An exposed beta strand poses a mixed chemical problem: its backbone offers hydrogen bonds, while its side chains put greasy and charged groups close together. Such a strand runs through this site on a PqqD family chaperone of lasso peptide biosynthesis from Actinomycetes. The binder is a 120-residue nanobody.

Target sequence: MMLALPREVVLTETESGAVLLNERDGRFWRLNGSGTVALRLLLEGRTPQEAAERLSGGERFRERALADVRGLVDALRAAGLVVVR

Starting nanobody: EVQLLESGGGEVQPGGSLRLSCAASGFTISSYYMSWYRQAPGKQREWVSVIMSDGSTRYAESVKGRFTISRDNAKNTLYLQMSSLRAEDTAVYYCAKHDFPDGGHSYIYWGQGTLVTVKP

This is the structural model for those sequences.
Amino acid sequence: MMLALPREVVLTETESGAVLLNERDGRFWRLNGSGTVALRLLLEGRTPQEAAERLSGGERFRERALADVRGLVDALRAAGLVVVR
Amino acid sequence: EVQLLESGGGEVQPGGSLRLSCAASGFTISSYYMSWYRQAPGKQREWVSVIMSDGSTRYAESVKGRFTISRDNAKNTLYLQMSSLRAEDTAVYYCAKHDFPDGGHSYIYWGQGTLVTVKP
């Protein structure tokens, strides 16, 4: 999976995470710290599995982390804030 | 209670300048993302500019280089300096505060708006 930001979408990192701004409609989407790490890894070309492994720190929580990463991707795609290339 | 009160709108000739103000109360503007939007007759409200909590700014392409967003934190007031105004800049201009509750989406608190008319 290769995730990218649309041309009109800007990612700004903050002390507590990040925000995505859609410059076409002026809407923001806020990410917490774990969501920011996940998105950054995916934008760098890592897989959802790799992002989940980084976030979970171990197998016990890996399935939950993977579901959260996939859910985040789905939500951001639905909001027009990321695209798959 | 969050309140946003815009002022400074009026009639202006093409090429002219105007400064909009937004007096904020009920919150500290430097802690939030603050934006200007505008709505021309018969059109959807469109984003114009944002100043982020760290002071960084962004602009819609249609106003880049002509409009400047700024704030005075001591007065808790947001500004939009408009220059090189054109007929298509005619709109009601709205001050907006962005709130970020859990769940990702920002929610926008709107001011009442101030009318800018650029005469043809």

All structures and outcomes here are computed predictions, untested by experiment. Numbering runs sequentially along each chain, without an antibody scheme.

At the start, the nanobody's CDR3 loop pairs with the backbone of target F28 and R30, while CDR1, CDR2 and the framework touch the surface alongside. Each trial makes substitutions in the template, the best nanobody so far.

## Trial 1: Positions 50, 58 and 105

The binder bearing V to A at position 50, R to G at 58 and H to D at 105 is predicted to engage the target less tightly than the template. Originally, V50 touches target F28, R58 forms a salt bridge with target E23, and H105 rests on target W29. The variant has no reliable pose, and the three effects cannot be separated.

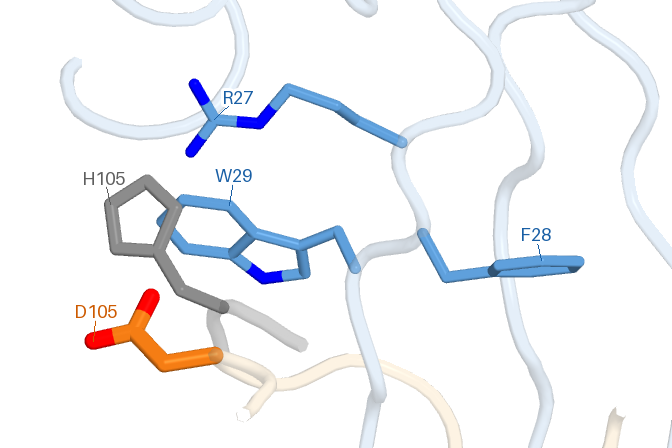
H to D at position 105, overlaid on the template's pose near target R27, F28 and W29, with the old side chain gray, the new one orange and target residues blue. Only one of the repeated predictions is pictured each time, with dashes for its possible hydrogen bonds; the description keeps to bonds found in a majority of the models.

## Trial 2: Position 52

With M to F at position 52, the variant binds more weakly than the template in the prediction. This CDR2 methionine only grazes target T12 and L21. A rigid ring may fit less easily than a flexible chain, though the modelled complex is too uncertain to tell.

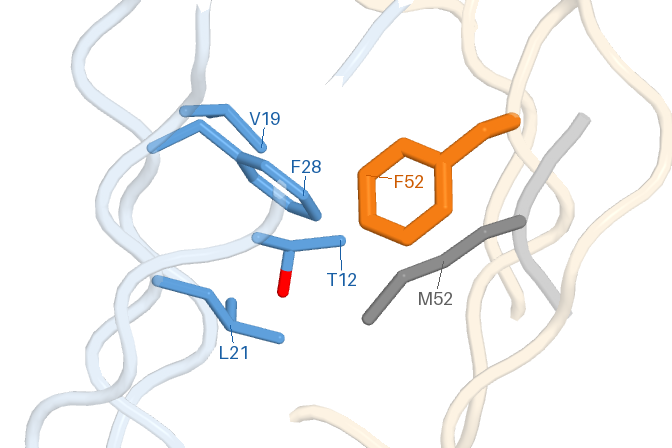
M to F at position 52, near target T12, V19, L21 and F28.

## Trial 3: Position 58

After R to D at position 58, binding is expected to decrease. The arginine lies across target V10 and L21 and pairs with target E23. No dependable pose emerges for aspartate, which is shorter and would probably repel that glutamate.

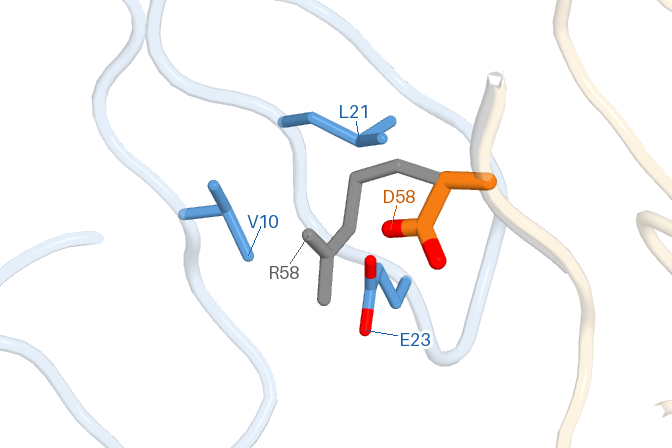
R to D at position 58, overlaid on the template's pose beside target V10, L21 and E23.

## Trial 4: Positions 33 and 106

For Y to F at position 33 with S to D at 106, predicted affinity shows a large improvement. Binder F33 touches target V19 and F28, as the tyrosine did. D106 keeps serine's backbone pairing with target F28 and adds a salt bridge to target R27, plus packing and hydrogen bonds with both.

Elsewhere, binder Y37 gains a hydrogen bond to the backbone of target D25, and binder M52 and I108 settle against target F28 and R27 respectively, while binder F100 leaves target V19. The new charge pair is a plausible cause, but neither substitution is tested alone. Both enter the template.

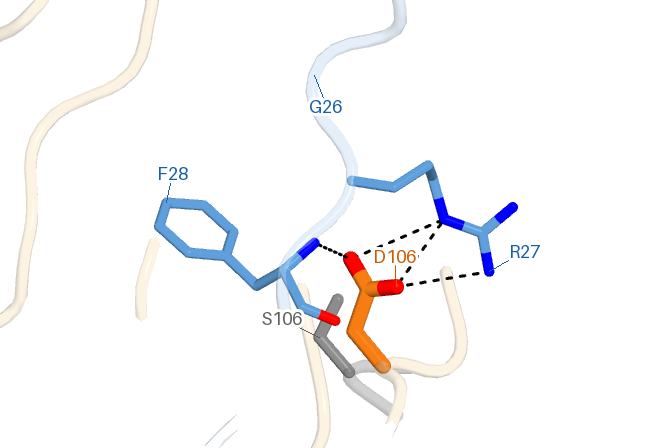
S to D at position 106, with target G26, R27 and F28.

## Trial 5: Position 105

H to G at position 105 has a large loss of binding as its computed consequence. Histidine leans on target W29, which glycine hardly reaches. Three other contacts also go: binder M52 with target F28, binder G104's backbone bond to target R30, and binder D106's salt bridge. Glycine may loosen the loop in this template.

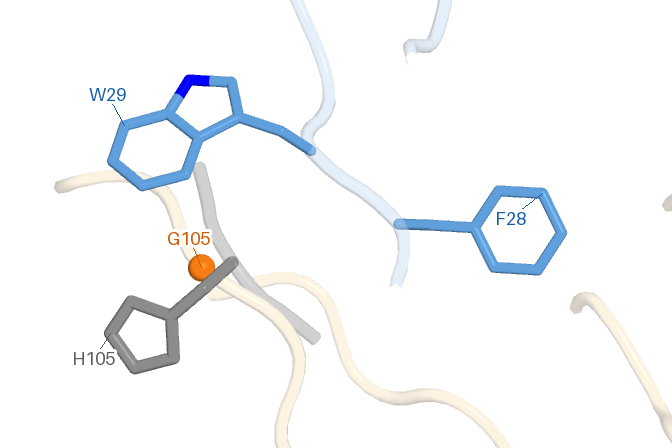
H to G at position 105, beside target F28 and W29.

## Trial 6: Position 50

The binder carrying V to F at position 50 is predicted to hold the target far less tightly. Valine already meets target F28, so a bulky ring may crowd it. The variant cannot be placed with confidence.

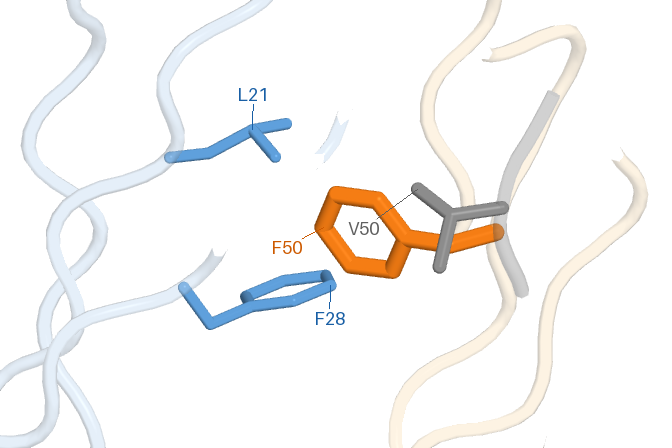
V to F at position 50, near target L21 and F28.

## Trial 7: Positions 33, 52 and 106

Set F to M at position 33, M to Y at 52 and D to I at 106 against the template, and modelled binding is far weaker. All three original residues touch target F28, and isoleucine cannot replace the salt bridge to target R27. Without a trustworthy pose, each one's share is unclear.

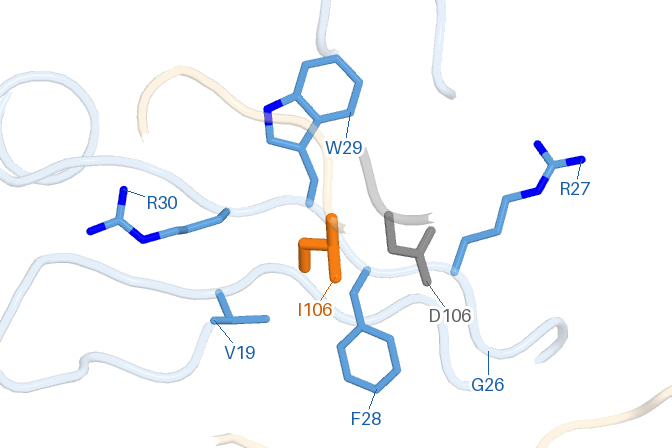
D to I at position 106, with target V19 and G26 through R30.

## Trial 8: Positions 33 and 106

With F to D at position 33 and D to A at 106, binding is expected to fall sharply. The pose is unresolved, but the chemistry suggests two costs: a charge beside hydrophobic target V19 and F28, and the loss of target R27's acidic partner.

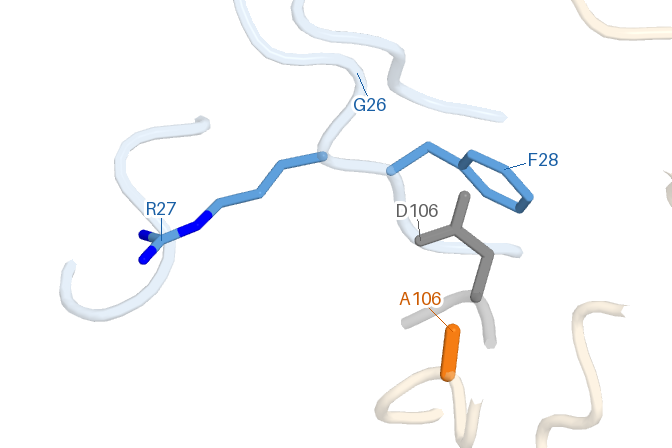
D to A at position 106, near target G26, R27 and F28.

## Trial 9: Positions 100, 104 and 106

For F to R at position 100, G to K at 104 and D to N at 106, predicted affinity declines steeply. In the template, these positions contact target R27, F28 and R30. Adding two positive charges and removing a negative one probably suits those arginines poorly, although no reliable complex shows this.

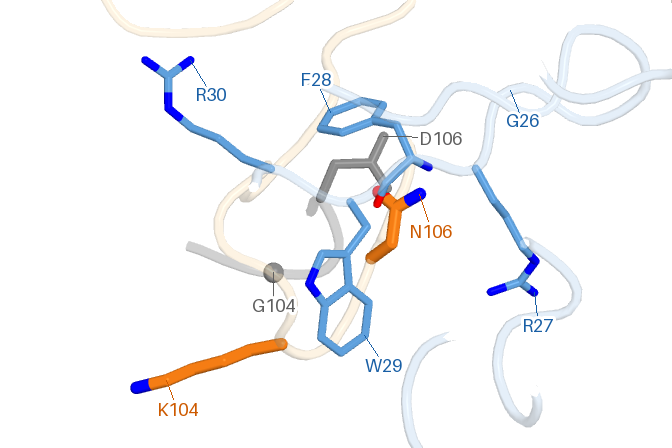
D to N at position 106 and G to K at 104, along target G26 through R30.

## Trial 10: Position 108

I to L at position 108 brings a predicted gain in binding. Both isomers rest against target R27, so the contacts do not explain the difference. L108 is carried forward.

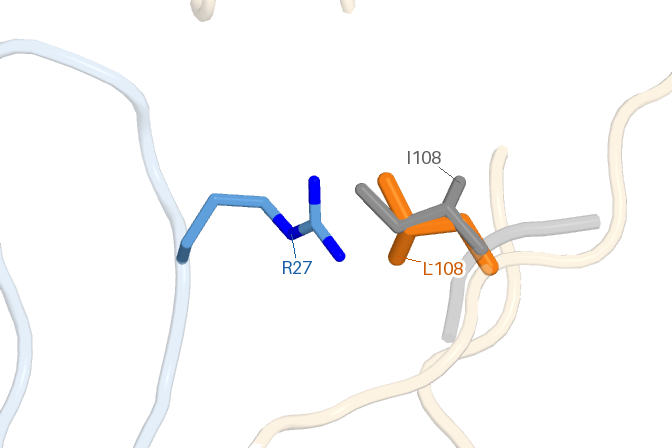
I to L at position 108, beside target R27.

## Trial 11: Position 108

The binder with L to Y at position 108 is modelled to engage far less tightly than the template. It has no convincing pose; perhaps the space that leucine occupies beside target R27 cannot take a ring.

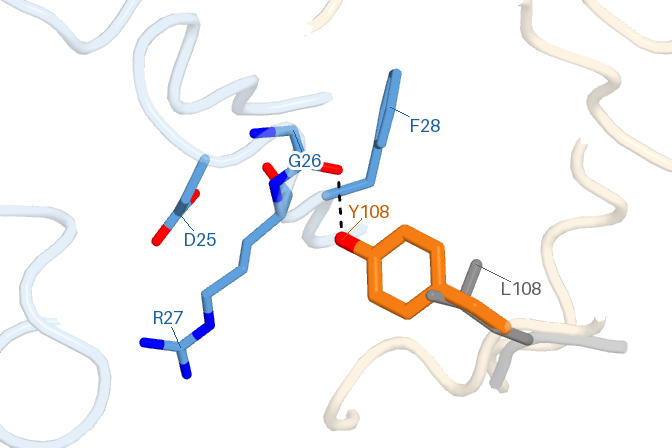
L to Y at position 108, near target D25 through F28.

## Trial 12: Positions 52, 58 and 103

The variant with M to V at position 52, R to P at 58 and G to I at 103 binds far more weakly in the prediction. Binder M52 touches target F28, R58 pairs with target E23, and G103 skims target R30. The new placement is uncertain. Losing the salt bridge would fit trial 3, but all three substitutions may contribute.

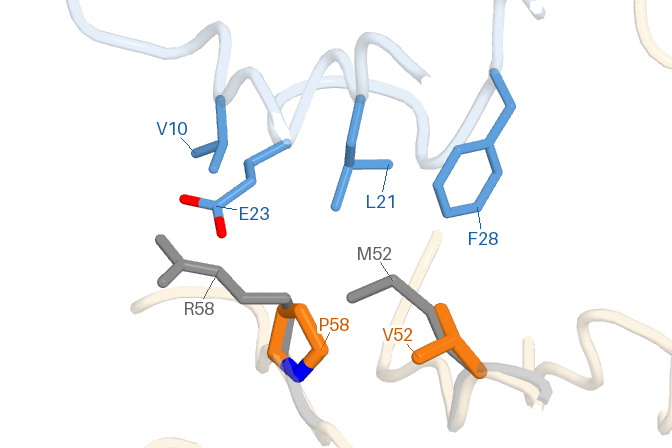
R to P at position 58 and M to V at 52, overlaid on the template's pose near target V10, L21, E23 and F28.

## Trial 13: Position 29

After I to V at position 29, binding is expected to stay about level. Neither side chain at this CDR1 position makes lasting contact with the target, and the template keeps isoleucine.

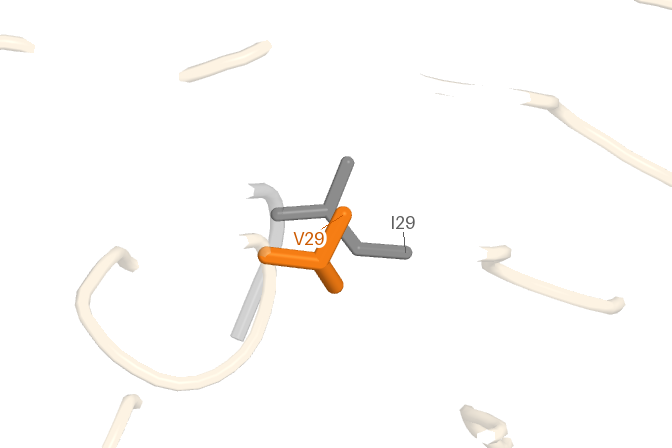
I to V at position 29, with no target residue close enough to draw.

## Trial 14: Positions 98, 103 and 105

For H to Y at position 98, G to Q at 103 and H to G at 105, predicted affinity improves. Binder Y98 keeps the contact with target F28 and adds a hydrogen bond to the backbone of target G26. Q103 reaches new ground, lying against target L31 and N32 and bonding to the latter's backbone.

Meanwhile, G105 gives up the packing on target W29, and binder D106 loses a backbone hydrogen bond to target R27. Since the same glycine is costly alone in trial 5, the new contacts plausibly compensate for it. All three substitutions join the template.

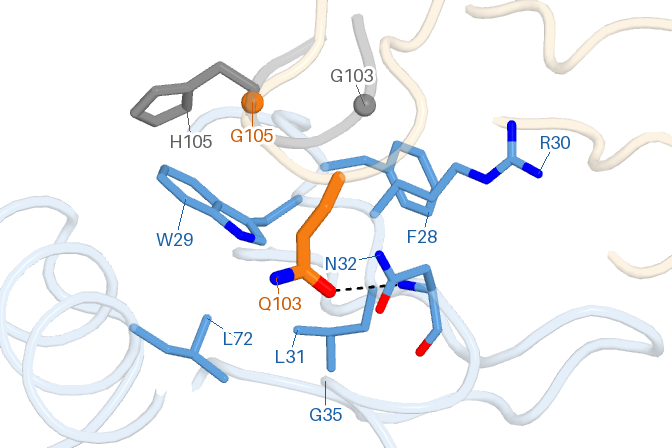
G to Q at position 103 and H to G at 105, with target F28 through N32, G35 and L72.

## Trial 15: Positions 100 and 104

F to T at position 100 with G to R at 104 produces a large computed loss of binding. T100 touches and hydrogen bonds to target R30 but no longer covers target F28, and R104 lacks glycine's backbone pairing with R30. New backbone bonds from binder Q103 and D106 apparently cannot make up the difference.

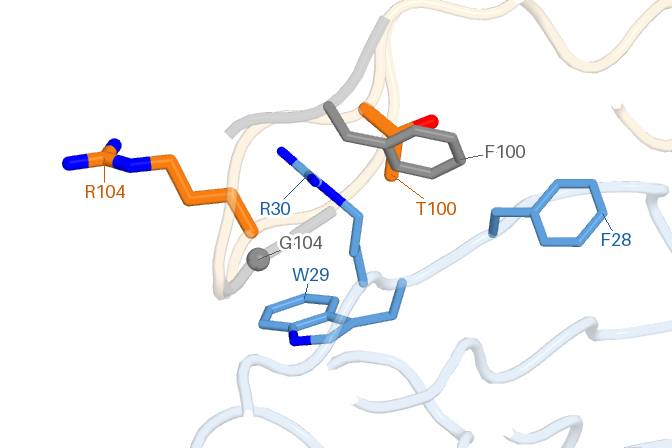
F to T at position 100 and G to R at 104, beside target F28, W29 and R30.

## Trial 16: Positions 103 and 108

The binder bearing Q to H at position 103 and L to W at 108 is predicted to grip far less tightly. No clear pose results. Histidine may miss glutamine's bond to target N32, and tryptophan may crowd target R27, as suspected for tyrosine in trial 11.

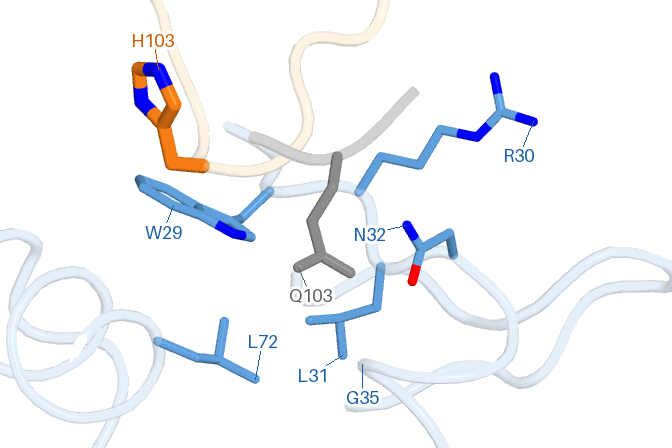
Q to H at position 103, overlaid on the template's pose near target W29 through N32, G35 and L72.

## Trial 17: Positions 98 and 100

Compare Y to F at position 98 plus F to Y at 100 with the template, and modelled binding is much weaker. Removing the hydroxyl at 98 removes the bond to the backbone of target G26. The ring at 100 gains a hydrogen bond to target R30 but leaves target F28. Either loss could matter, even though binder D106 regains its backbone bond to target R27.

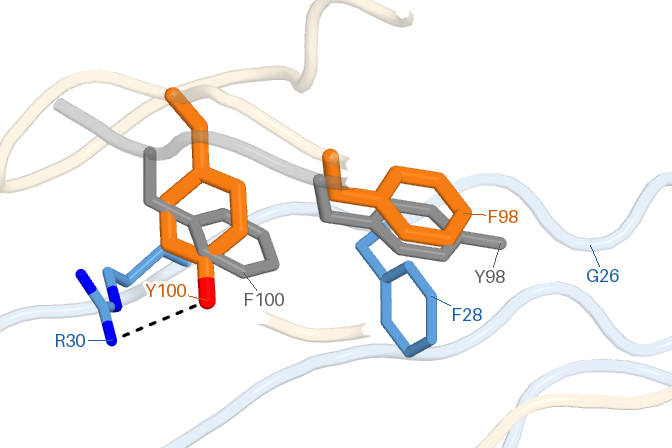
Y to F at position 98 and F to Y at 100, with target G26, F28 and R30.

## Trial 18: Positions 50 and 102

With V to K at position 50 and D to S at 102, binding is expected to drop substantially. Lysine would bring a charge against target F28, and serine may lose aspartate's hydrogen bond to target N32. Both ideas are tentative, as the variant has no settled pose.

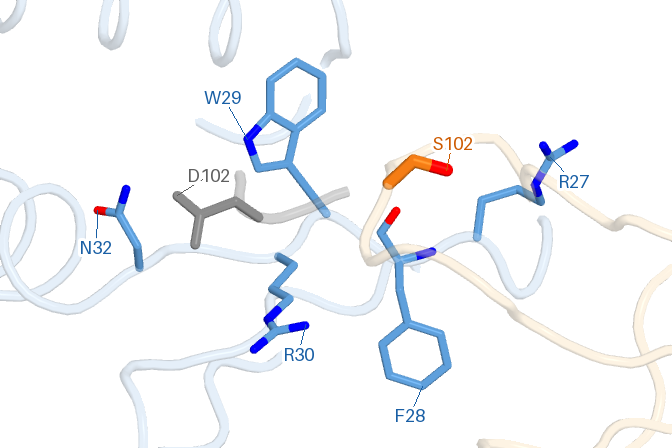
D to S at position 102, overlaid on the template's pose near target R27 through R30 and N32.

## Trial 19: Positions 104 and 108

For G to D at position 104 and L to R at 108, predicted affinity shows a large decline. D104 loses the backbone pairing with target R30. R108 still touches target R27, but puts like charges together, which probably adds to the cost.

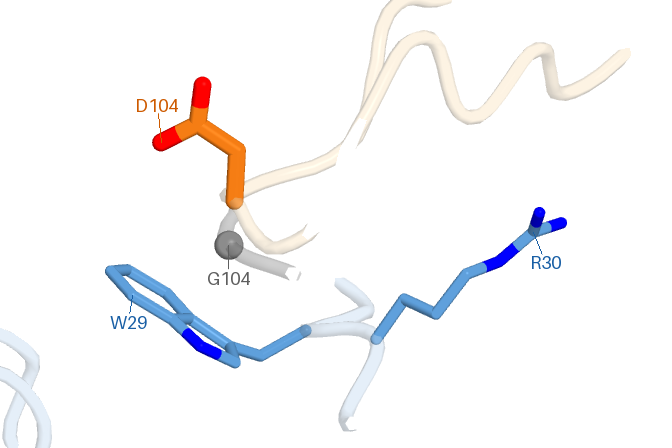
G to D at position 104, beside target W29 and R30.

## What this target wants

The best design is the template from trial 14, predicted to bind far better than the start. It carries F33, Y98, Q103, G105, D106 and L108.

Final nanobody: EVQLLESGGGEVQPGGSLRLSCAASGFTISSYFMSWYRQAPGKQREWVSVIMSDGSTRYAESVKGRFTISRDNAKNTLYLQMSSLRAEDTAVYYCAKYDFPDQGGDYLYWGQGTLVTVKP

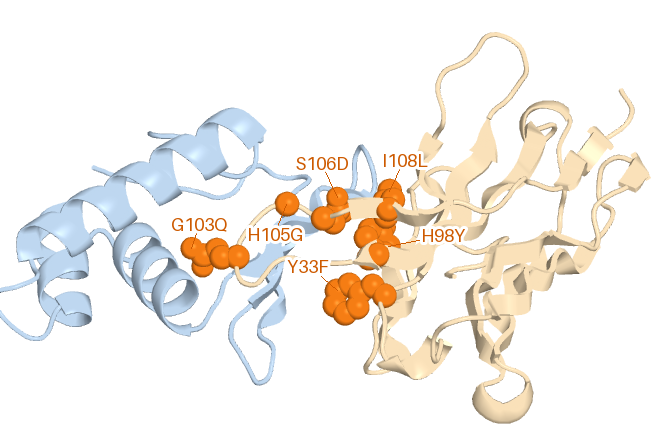
The final complex, with the target pale blue, the binder pale orange and side chains that differ from the start as orange spheres.

The predictions favor a hydrophobic cluster around target F28, built from rings at binder positions 33, 98 and 100, a compact valine at 50 and a flexible methionine at 52. Opposite charges flank it: binder R58 meets target E23, and binder D106 meets target R27, with leucine at 108 alongside.

They also favor hydrogen bonds to the target's backbone, supplied by binder Y37, Y98, Q103, G104 and D106. Framework W47 covers the target loop around E23 and D25. Glycine at binder position 105 depends on context, appearing in an improved design only together with Y98 and Q103.

The predictions argue against rings at binder positions 50, 52 and 108, and against an acid at 58. On the less direct evidence of combined substitutions, they also disfavor charges in the hydrophobic cluster, positive groups near target R27 and R30, and replacing binder F100, G104 or D106.